A phenylalanine in a loop of thioredoxin reductase is the landmark of this site, and the starting design, a 73-residue minibinder with four helices, gathers side chains around its ring.

Target sequence: MAKLENVIIIGAGPAGISAALYLARGNMNPLLIYDGTGALEKAEKIENYYGLSAPLSGSELFETGLSQVKALGVRTVEAQVLGLGGFDTFEIKTTEGTFESRSVILATGGKRKAPQIPGLKEFEGRGVSYCAVCDAFFYRGKDVAVLGNSDFALHEAEELSNTAGSVTIYTDGQEPNFSREPSMEVNTMKIQAIEGDGKVSGLRLGEELKATDIESGAFKGAEGVFVALGTAGSGELARQIGAELTEKRNIQVNSSMETTVPGLFAAGDCTGGLLQIAKAVYEGAQAGISAGKYVRSLK

Starting binder: DEKREEEFEKLEELFDKYKASGYSLEYYQKFKKYFKEIVKKMSEEEKYELFEFVRDKGNVQQYVKLYNFIQKN

In silico complex, binder last:
């Protein structure tokens, strides 16, 4: 039987680490789940945060934060979070198993860039979806495509396989990178376009017809295309559990970092606003304090 | 049918109260409790009708939670 956690923090950037520090001080025994260094990996020199004795790289700040929470006894799991759900408690599906928690803090940083496949944006809401669990019922018995090459895409494809007529994973020319054998077809051809008339009817495959290729790729029928590129970020997870997003697609939170789902909090770049370490650290602290209060109110 | 329409209207009313309360835990629990009660009595086809209703009323975020509940029950 899986242990029911008080608070699971998803992400180990400045917001997630800050939340963990405050929860550990409050004796909430938080569990921190993270997947690598995240956005901090790209930062070469950080000078504008209070308390640094010298400029740090993002990687150095990440390692420092992780060491700090571990020294306070915070348990950590390095895993990719694939899904967030649950009814009475939160269920967190990861590459290292499924976890259950009374509360969750989303702290995985900002939004990913949109893919550059023709038709993808044009058919959003008309056959293109970014959330399998949101839309699966509307594709009962239909042929659907999942776009991606990693465990997130496999997870989404498995969710869709419960109700769809067929599911095929399309990697858009990328090498498959699955931790387990997919049970459905995987097609590694490059996607030229998502095609349709008012709504998606399928995918046009083939390498972009490199400069020397003149032949269009094969057409593959599909009534839905589910985008699952890379890993699931806080926005994707918020959609999965039904938390509202702002018009700019940031996670909607109040001054206590509460999302529109009680017991679910969000902090850092995923809430928008100032995209700086100082803001992320503040929001992480506030989310940690708020989550602790929430959990104590359940007893 | 008329019973289902009344149930959907009550579900929408509870969700609206939840939003109006500032997404309070109290009204969220009332919404979830009532939803759980009516879903237990629904056929698979009726569950899909409920999802269509919730989606059409702009409650897409809660659609995901309802879907997760149905998958477990």
């Amino acid at each position: 039987m899986a242990k029911l956690e008080n608070v699971i923090i998803i992400g180990a950037g400045p917001a997630g680490i800050s939340a963990a520090l405050y929860l550990a001080r409050g004796n909430m025994n938080p569990l921190l789940i993270y997947d690598g260094t995240g956005a901090l990996e790209k930062a070469e020199k950080i000078e504008n945060y209070y308390g640094l004795s010298a400029p740090l790289s993002g990687s150095e700040l990440f390692e420092t934060g992780l060491s700090q929470v571990k020294a306070l006894g915070v348990r950590t799991v390095e895993a990719q979070v694939l899904g967030l759900g649950g009814f009475d408690t939160f269920e967190i599906k990861t590459t290292e198993g499924t976890f259950e928690s009374r509360s969750v803090i989303l702290a995985t940083g900002g939004k990913r860039k949109a893919p550059q496949i023709p038709g993808l944006k044009e058919f959003e809401g008309r056959g293109v979806s970014y959330c399998a669990v949101c839309d699966a019922f509307f594709y009962r018995g239909k042929d659907v495509a999942v776009l991606g090459n990693s465990d997130f895409a496999l997870h989404e494809a498995e969710e869709l396989s419960n109700t769809a007529g067929s599911v095929t994973i399309y990697t858009d020319g990328q090498e498959p990178n699955f931790s387990r054998e997919p049970s459905m077809e995987v097609n590694t051809m490059k996607i030229q376009a998502i095609e349709g008339d008012g709504k998606v009817s399928g995918l046009r495959l083939g390498e972009e017809l490199k400069a020397t290729d003149i032949e269009s790729g094969a057409f593959k029928g599909a009534e839905g295309v589910f985008v699952a590129l890379g890993t699931a970020g806080s926005g994707e997870l918020a959609r999965q559990i039904g938390a509202e997003l702002t018009e700019k697609r940031n996670i909607q939170v109040n001054s206590s970092m509460e999302t529109t789902v009680p017991g679910l909090f969000a902090a850092g770049d995923c809430t928008g606003g100032l995209l700086q370490i100082a803001k992320a650290v503040y929001e992480g602290a506030q989310a940690g304090i708020s989550a602790g209060k929430y959990v104590r109110s359940l007893k | 049918d008329e019973k289902r329409e009344e149930e959907f209207e009550k579900l929408e009313e509870l969700f609206d109260k939840y939003k109006a309360s500032g997404y309070s835990l109290e009204y969220y629990q009332k919404f979830k409790k009532y939803f759980k009660e009516i879903v237990k009595k629904m056929s698979e086809e009726e569950k899909y009708e409920l999802f269509e209703f919730v989606r059409d009323k702009g409650n897409v975020q809660q659609y995901v939670k309802l879907y997760n509940f149905i998958q477990k029950n």

That residue is target Phe87, and binder Lys32, Phe35, Lys36 and Phe69 lie against it. Binder helices 3 and 4 cover the target's largely hydrophobic stretch from Val133 to Phe138, while binder Tyr18, Leu25 and Tyr28 meet target Pro262. All structures and binding effects here are computed, and none is an experimental measurement. Mutations are always in the binder, and each mutant is built on and compared with the reference, the best design so far.

## Position 51

With Phe51→Leu in helix 3, predicted affinity rises. Leucine rests on target Phe137 as the phenylalanine did, and binder Glu52 and Tyr63 now reach that ring too. The smaller side chain probably keeps the hydrophobic contact while letting its neighbours approach. This mutant becomes the reference.

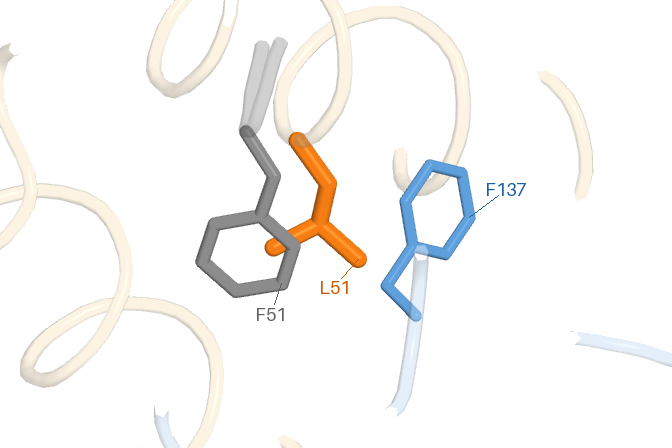
Phe51→Leu beside target Phe137, with the old side chain gray, the new one orange and the target blue. Here and below, any dashes link polar atoms that lie close in one sampled model; a bond that most other predictions lack is treated as absent in the text.

## Positions 36, 60 and 65

Lys36→Arg, Val60→Glu and Lys65→Ile together improve predicted binding. In helix 2, Arg36 preserves the contact with target Phe87 and the salt bridge to target Asp88. In helix 4, where Val60 had no steady partner, Glu60 touches target Cys134 and pairs with target Arg239, despite the like charge of target Asp135 nearby. Ile65 settles against target Phe87, which the lysine only grazed. Either gain could matter, and all three mutations carry forward.

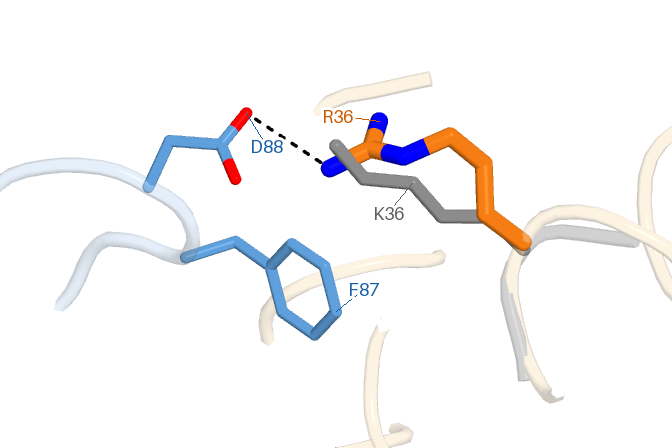
Lys36→Arg with target Phe87 and Asp88.

## Positions 19, 52 and 68

The mutant with Lys19→Phe, Glu52→Arg and Asn68→Tyr is far less likely to bind, by the model. Phe19 in helix 1 makes fuller contact with target Glu244, and Arg52 stays on target Phe137. Tyr68 in helix 4 trades a hydrogen bond to the backbone of target Gln240 for contact with target Gly85 and Val133, and binder Val64 also loses that glutamine. The trade may be costly, though it is not tested alone. The reference stands.

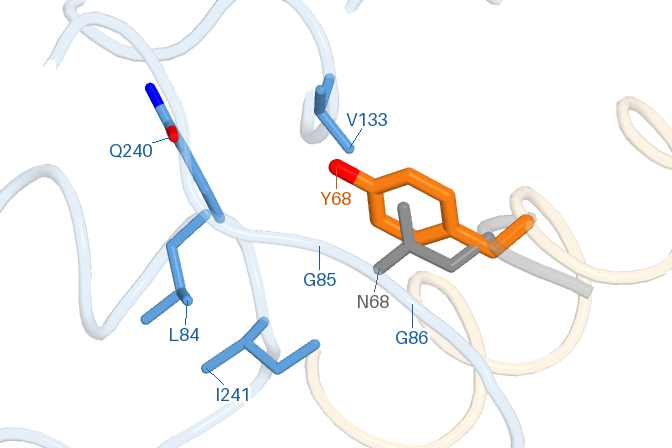
Asn68→Tyr among target Gly85, Val133 and Gln240.

## Positions 32, 55 and 63

For Lys32→Glu, Arg55→Lys and Tyr63→Ser, computed binding goes down. Lys55 retains the salt bridge to target Asp135, but Glu32 cannot donate the lysine's hydrogen bond to the backbone of target Phe87. Ser63 gives up the tyrosine's contacts with target Cys134 and Phe137, and binder Arg36 loses its salt bridge. Loosening at both patches is a plausible cause, and the mutations are dropped.

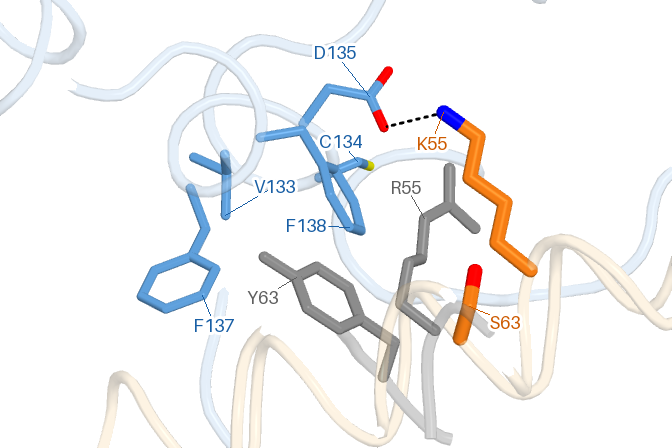
Arg55→Lys and Tyr63→Ser facing target Cys134, Asp135, Phe137 and Phe138.

## Positions 28, 64 and 69

Combining Tyr28→Glu, Val64→Phe and Phe69→Arg greatly reduces predicted binding. Val64 nestled among target Val133, Cys134, Gln240, Ile241 and Gly242. Phe64 keeps only the cysteine, perhaps being too bulky for the space, and binder Glu60 loses its salt bridge. Glu28 and Arg69 still touch target Pro262 and Phe87 respectively, but put charges against nonpolar rings. Any of the three could contribute, and none is kept.

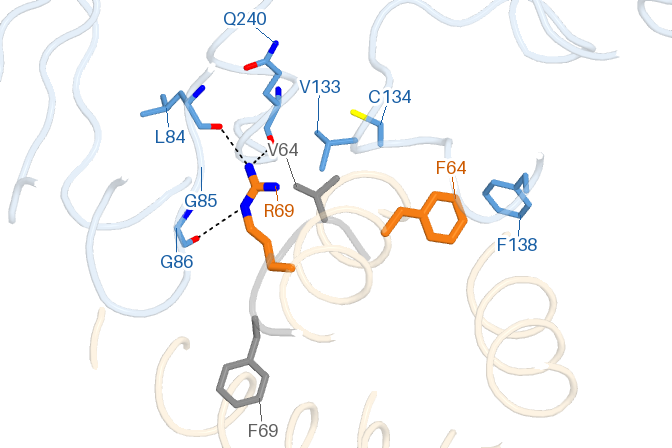
Val64→Phe and Phe69→Arg near target Gly85, Val133, Cys134 and Gln240.

## Positions 32, 60 and 69

With Lys32→Arg, Glu60→Ala and Phe69→Arg, predicted affinity falls steeply. Arg32 reproduces the lysine's contacts, so suspicion lies with the other two. Ala60 loses both target Cys134 and the salt bridge to target Arg239, while Arg69 again replaces an aromatic neighbour of target Phe87 with a charged one. The reference stays.

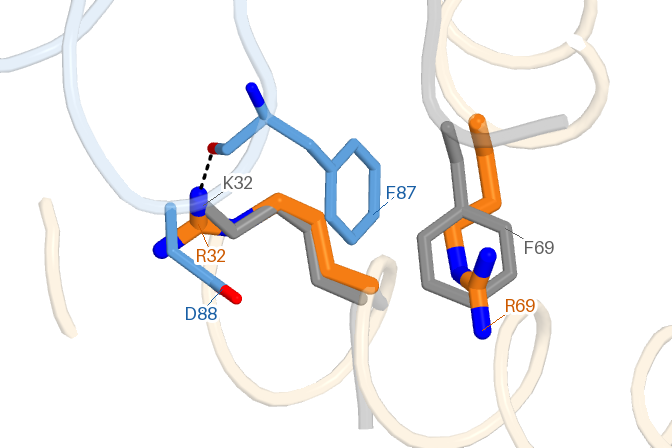
Lys32→Arg and Phe69→Arg around target Phe87 and Asp88.

## Position 28

Tyr28→Phe in helix 2 leaves predicted binding essentially unchanged. Either ring lies on target Pro262, so the hydroxyl appears dispensable. Binder Gln61 loses its hydrogen bond to the backbone of target Thr260 without evident cost. The reference keeps its tyrosine.

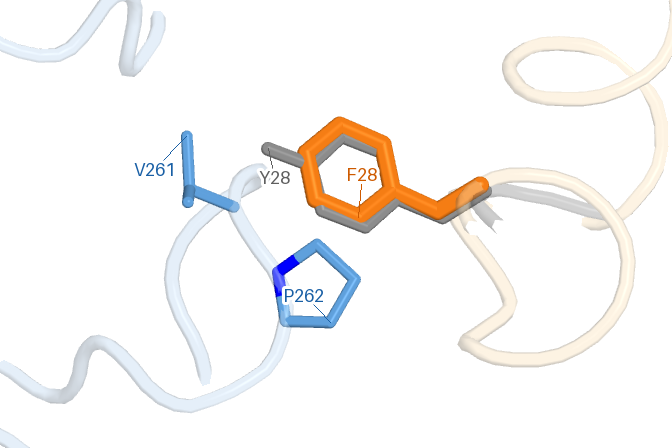
Tyr28→Phe next to target Val261 and Pro262.

## Positions 23, 25 and 65

Tyr23→Ile, Leu25→Glu and Ile65→Val send computed binding sharply down. In the binder's loop, Ile23 still touches target Thr260 but lacks the tyrosine's hydrogen bond to target Glu244. Glu25 hydrogen-bonds to target Tyr294, abandoning the leucine's packing against that ring and target Pro262. Val65 remains on target Phe87, which makes the first two mutations the likelier culprits. All three are discarded.

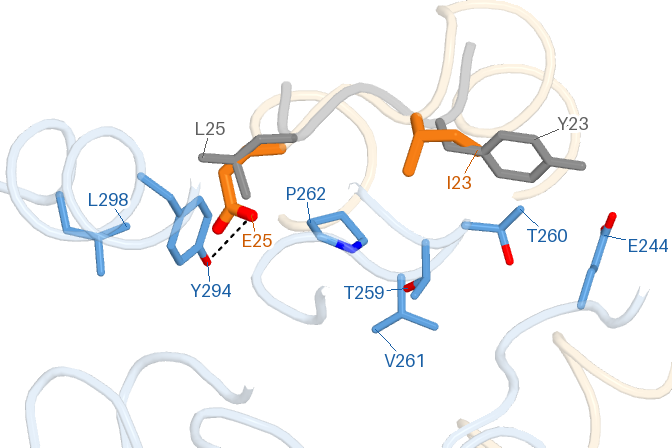
Tyr23→Ile and Leu25→Glu with target Glu244, Thr260, Pro262 and Tyr294.

## Position 55

Arg55→Asp alone makes the design less likely to bind, by the model. The arginine paired with target Asp135 and lay against target Phe138. The shorter aspartate does neither and is presumably repelled by the target's carboxylate. The binder shifts on the surface, its Glu60 loses target Cys134 and Arg239, and the mutant is set aside.

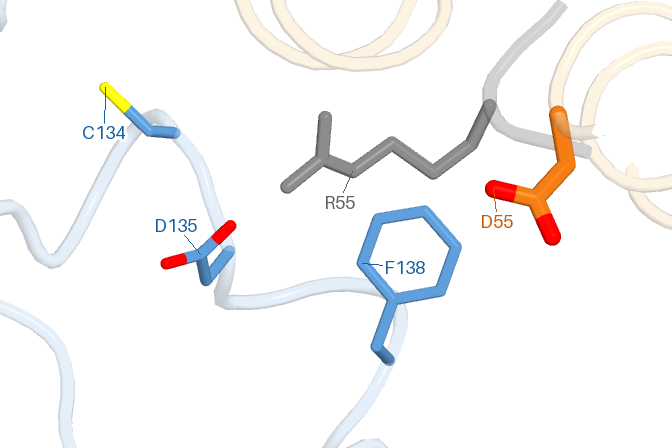
Arg55→Asp opposite target Cys134, Asp135 and Phe138.

## Positions 23, 32 and 52

When Tyr23→Ile comes with Lys32→His and Glu52→Lys, predicted binding is much reduced. Ile23 leaves target Glu244 for target Glu258, Thr259, Thr260 and Pro262, and binder Leu25 slips off target Pro262 and Tyr294. His32 hydrogen-bonds to target Asp88 instead of the Phe87 backbone, while Lys52 stays on target Phe137. Both Ile23 and a positive charge at 52 have now twice accompanied large losses, so blame is hard to assign. The reference holds.

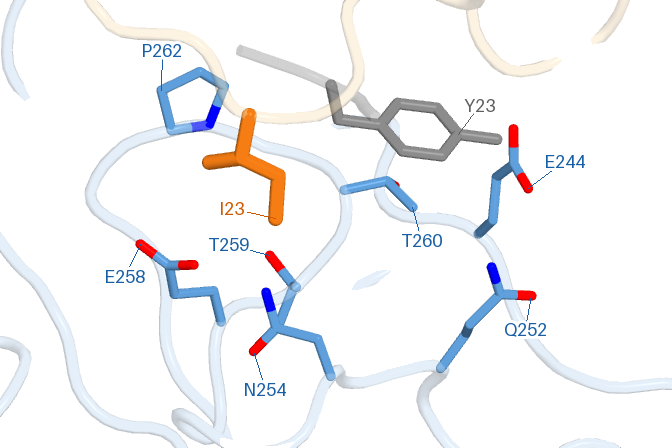
Tyr23→Ile amid target Glu244, Glu258, Thr260 and Pro262.

## Position 67

After Tyr67→Leu in helix 4, predicted affinity is about level. The tyrosine leaned on target Val133 and hydrogen-bonded to target Glu159, whereas leucine only brushes the valine. Binder Asn68 gains a hydrogen bond to the backbone of target Gly86, but other contacts lapse, and the structure does not clearly explain the tolerance. Tyr67 is retained.

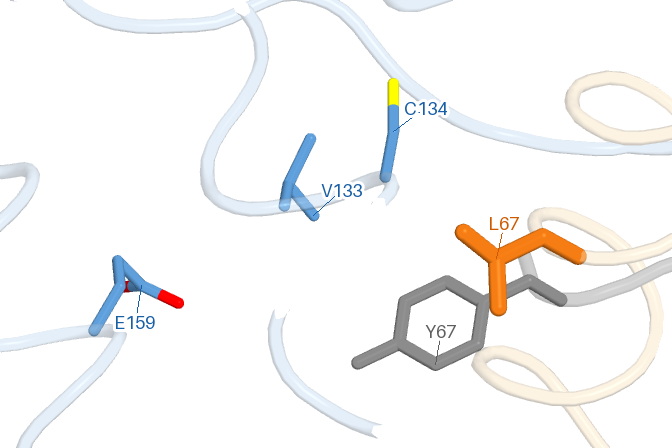
Tyr67→Leu with target Val133, Cys134 and Glu159.

## Positions 18, 63 and 64

With Tyr18→Phe, Tyr63→Val and Val64→Ala, computed binding goes up. Phe18 stays on target Pro262 without the hydrogen bond to the backbone of target Thr260. Val63 meets target Phe138 in place of Cys134 and Phe137, and Ala64 only skims the valine's former site. Meanwhile, binder Glu45 forms a salt bridge with target Arg140, binder Tyr48 lies against that arginine, and binder Leu51 gains contact with target Phe137. Smaller side chains on helix 4 may let helix 3 seat better, although no single mutation can be credited. This is the new reference.

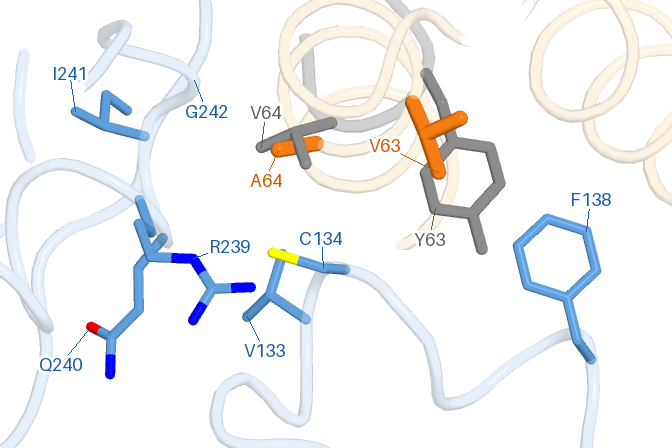
Val64→Ala and Tyr63→Val by target Val133, Cys134, Phe138 and Gln240.

## Positions 1, 28 and 61

Asp1→Ser, Tyr28→Phe and Gln61→Gly give a mutant that is more likely to bind, by the model. Position 1 has no steady target contact either way, and Phe28, neutral alone earlier, remains on target Pro262. Gln61 lay against target Gly242 and Glu244, while Gly61 scarcely reaches the former. The contacts do not explain the gain, though less bulk might ease the approach of helix 4. All three join the reference.

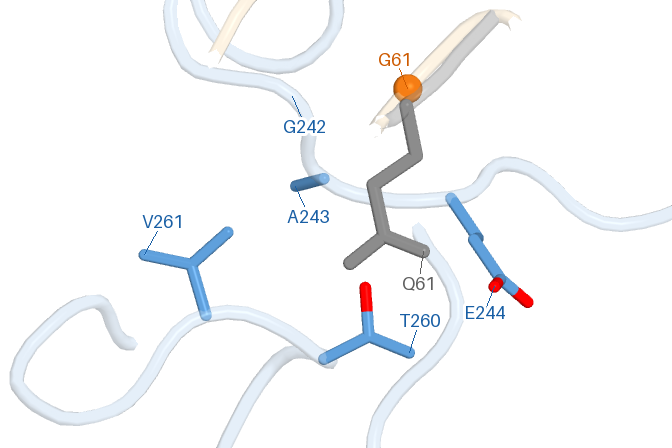
Gln61→Gly near target Gly242, Glu244 and Thr260.

## Positions 7, 57 and 63

On introducing Glu7→Gln, Lys57→Arg and Val63→Thr, predicted affinity falls. Positions 7 and 57 have no lasting target contact before or after. Thr63 still meets target Phe138 but swaps a methyl for a hydroxyl, probably a poorer match for that ring. Binder Gln71 also loses its hydrogen bond to target Glu159. These mutations are not adopted.

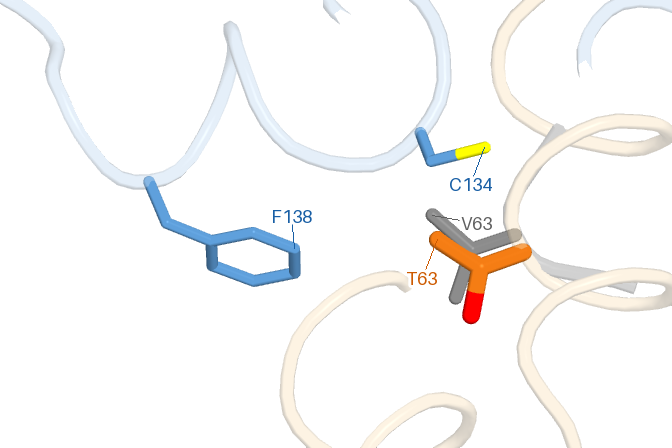
Val63→Thr beside target Cys134 and Phe138.

## What the target wants

The best design carries Asp1→Ser, Tyr18→Phe, Tyr28→Phe, Lys36→Arg, Phe51→Leu, Val60→Glu, Gln61→Gly, Tyr63→Val, Val64→Ala and Lys65→Ile, and its predicted binding is greatly improved over the start.

Final binder: SEKREEEFEKLEELFDKFKASGYSLEYFQKFKKYFREIVKKMSEEEKYELLEFVRDKGNEGQVAILYNFIQKN

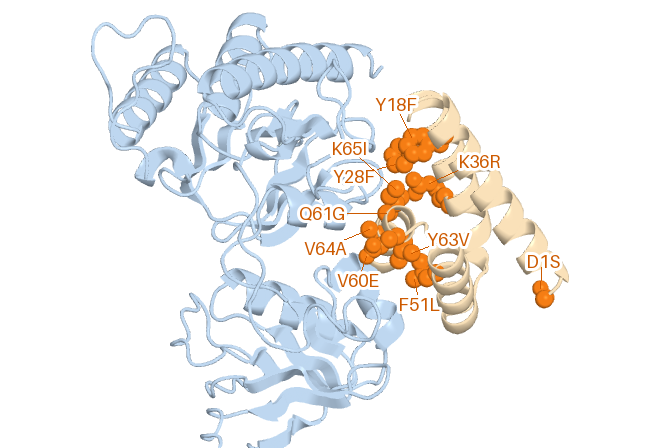
The final complex, with the target pale blue, the binder pale orange and side chains that differ from the start as orange spheres.

The predictions favor nonpolar cover on three patches, with polar contacts at their edges. Around target Phe87, that means binder Phe35, Ile65 and Phe69, with Lys32 bonding to the target backbone and Arg36 pairing with target Asp88. Around target Pro262, it means rings at binder positions 18 and 28, leucine at 25, and tyrosine at 23 to reach target Glu244. Over target Phe137 and Phe138, it means modest aliphatic side chains at binder positions 51 and 63, a long basic one at 55, and small residues nearby at 61 and 64. Binder Glu45 and Glu60 complement target Arg140 and Arg239.

The predictions disfavor aspartate at binder position 55. They also argue against charges at 25, 28 and 69, a positive charge at 52, isoleucine at 23, small polar residues at 63, and bulky rings at 64 and 68. Those warnings are less certain, since each of these mutations appears only in combination with others.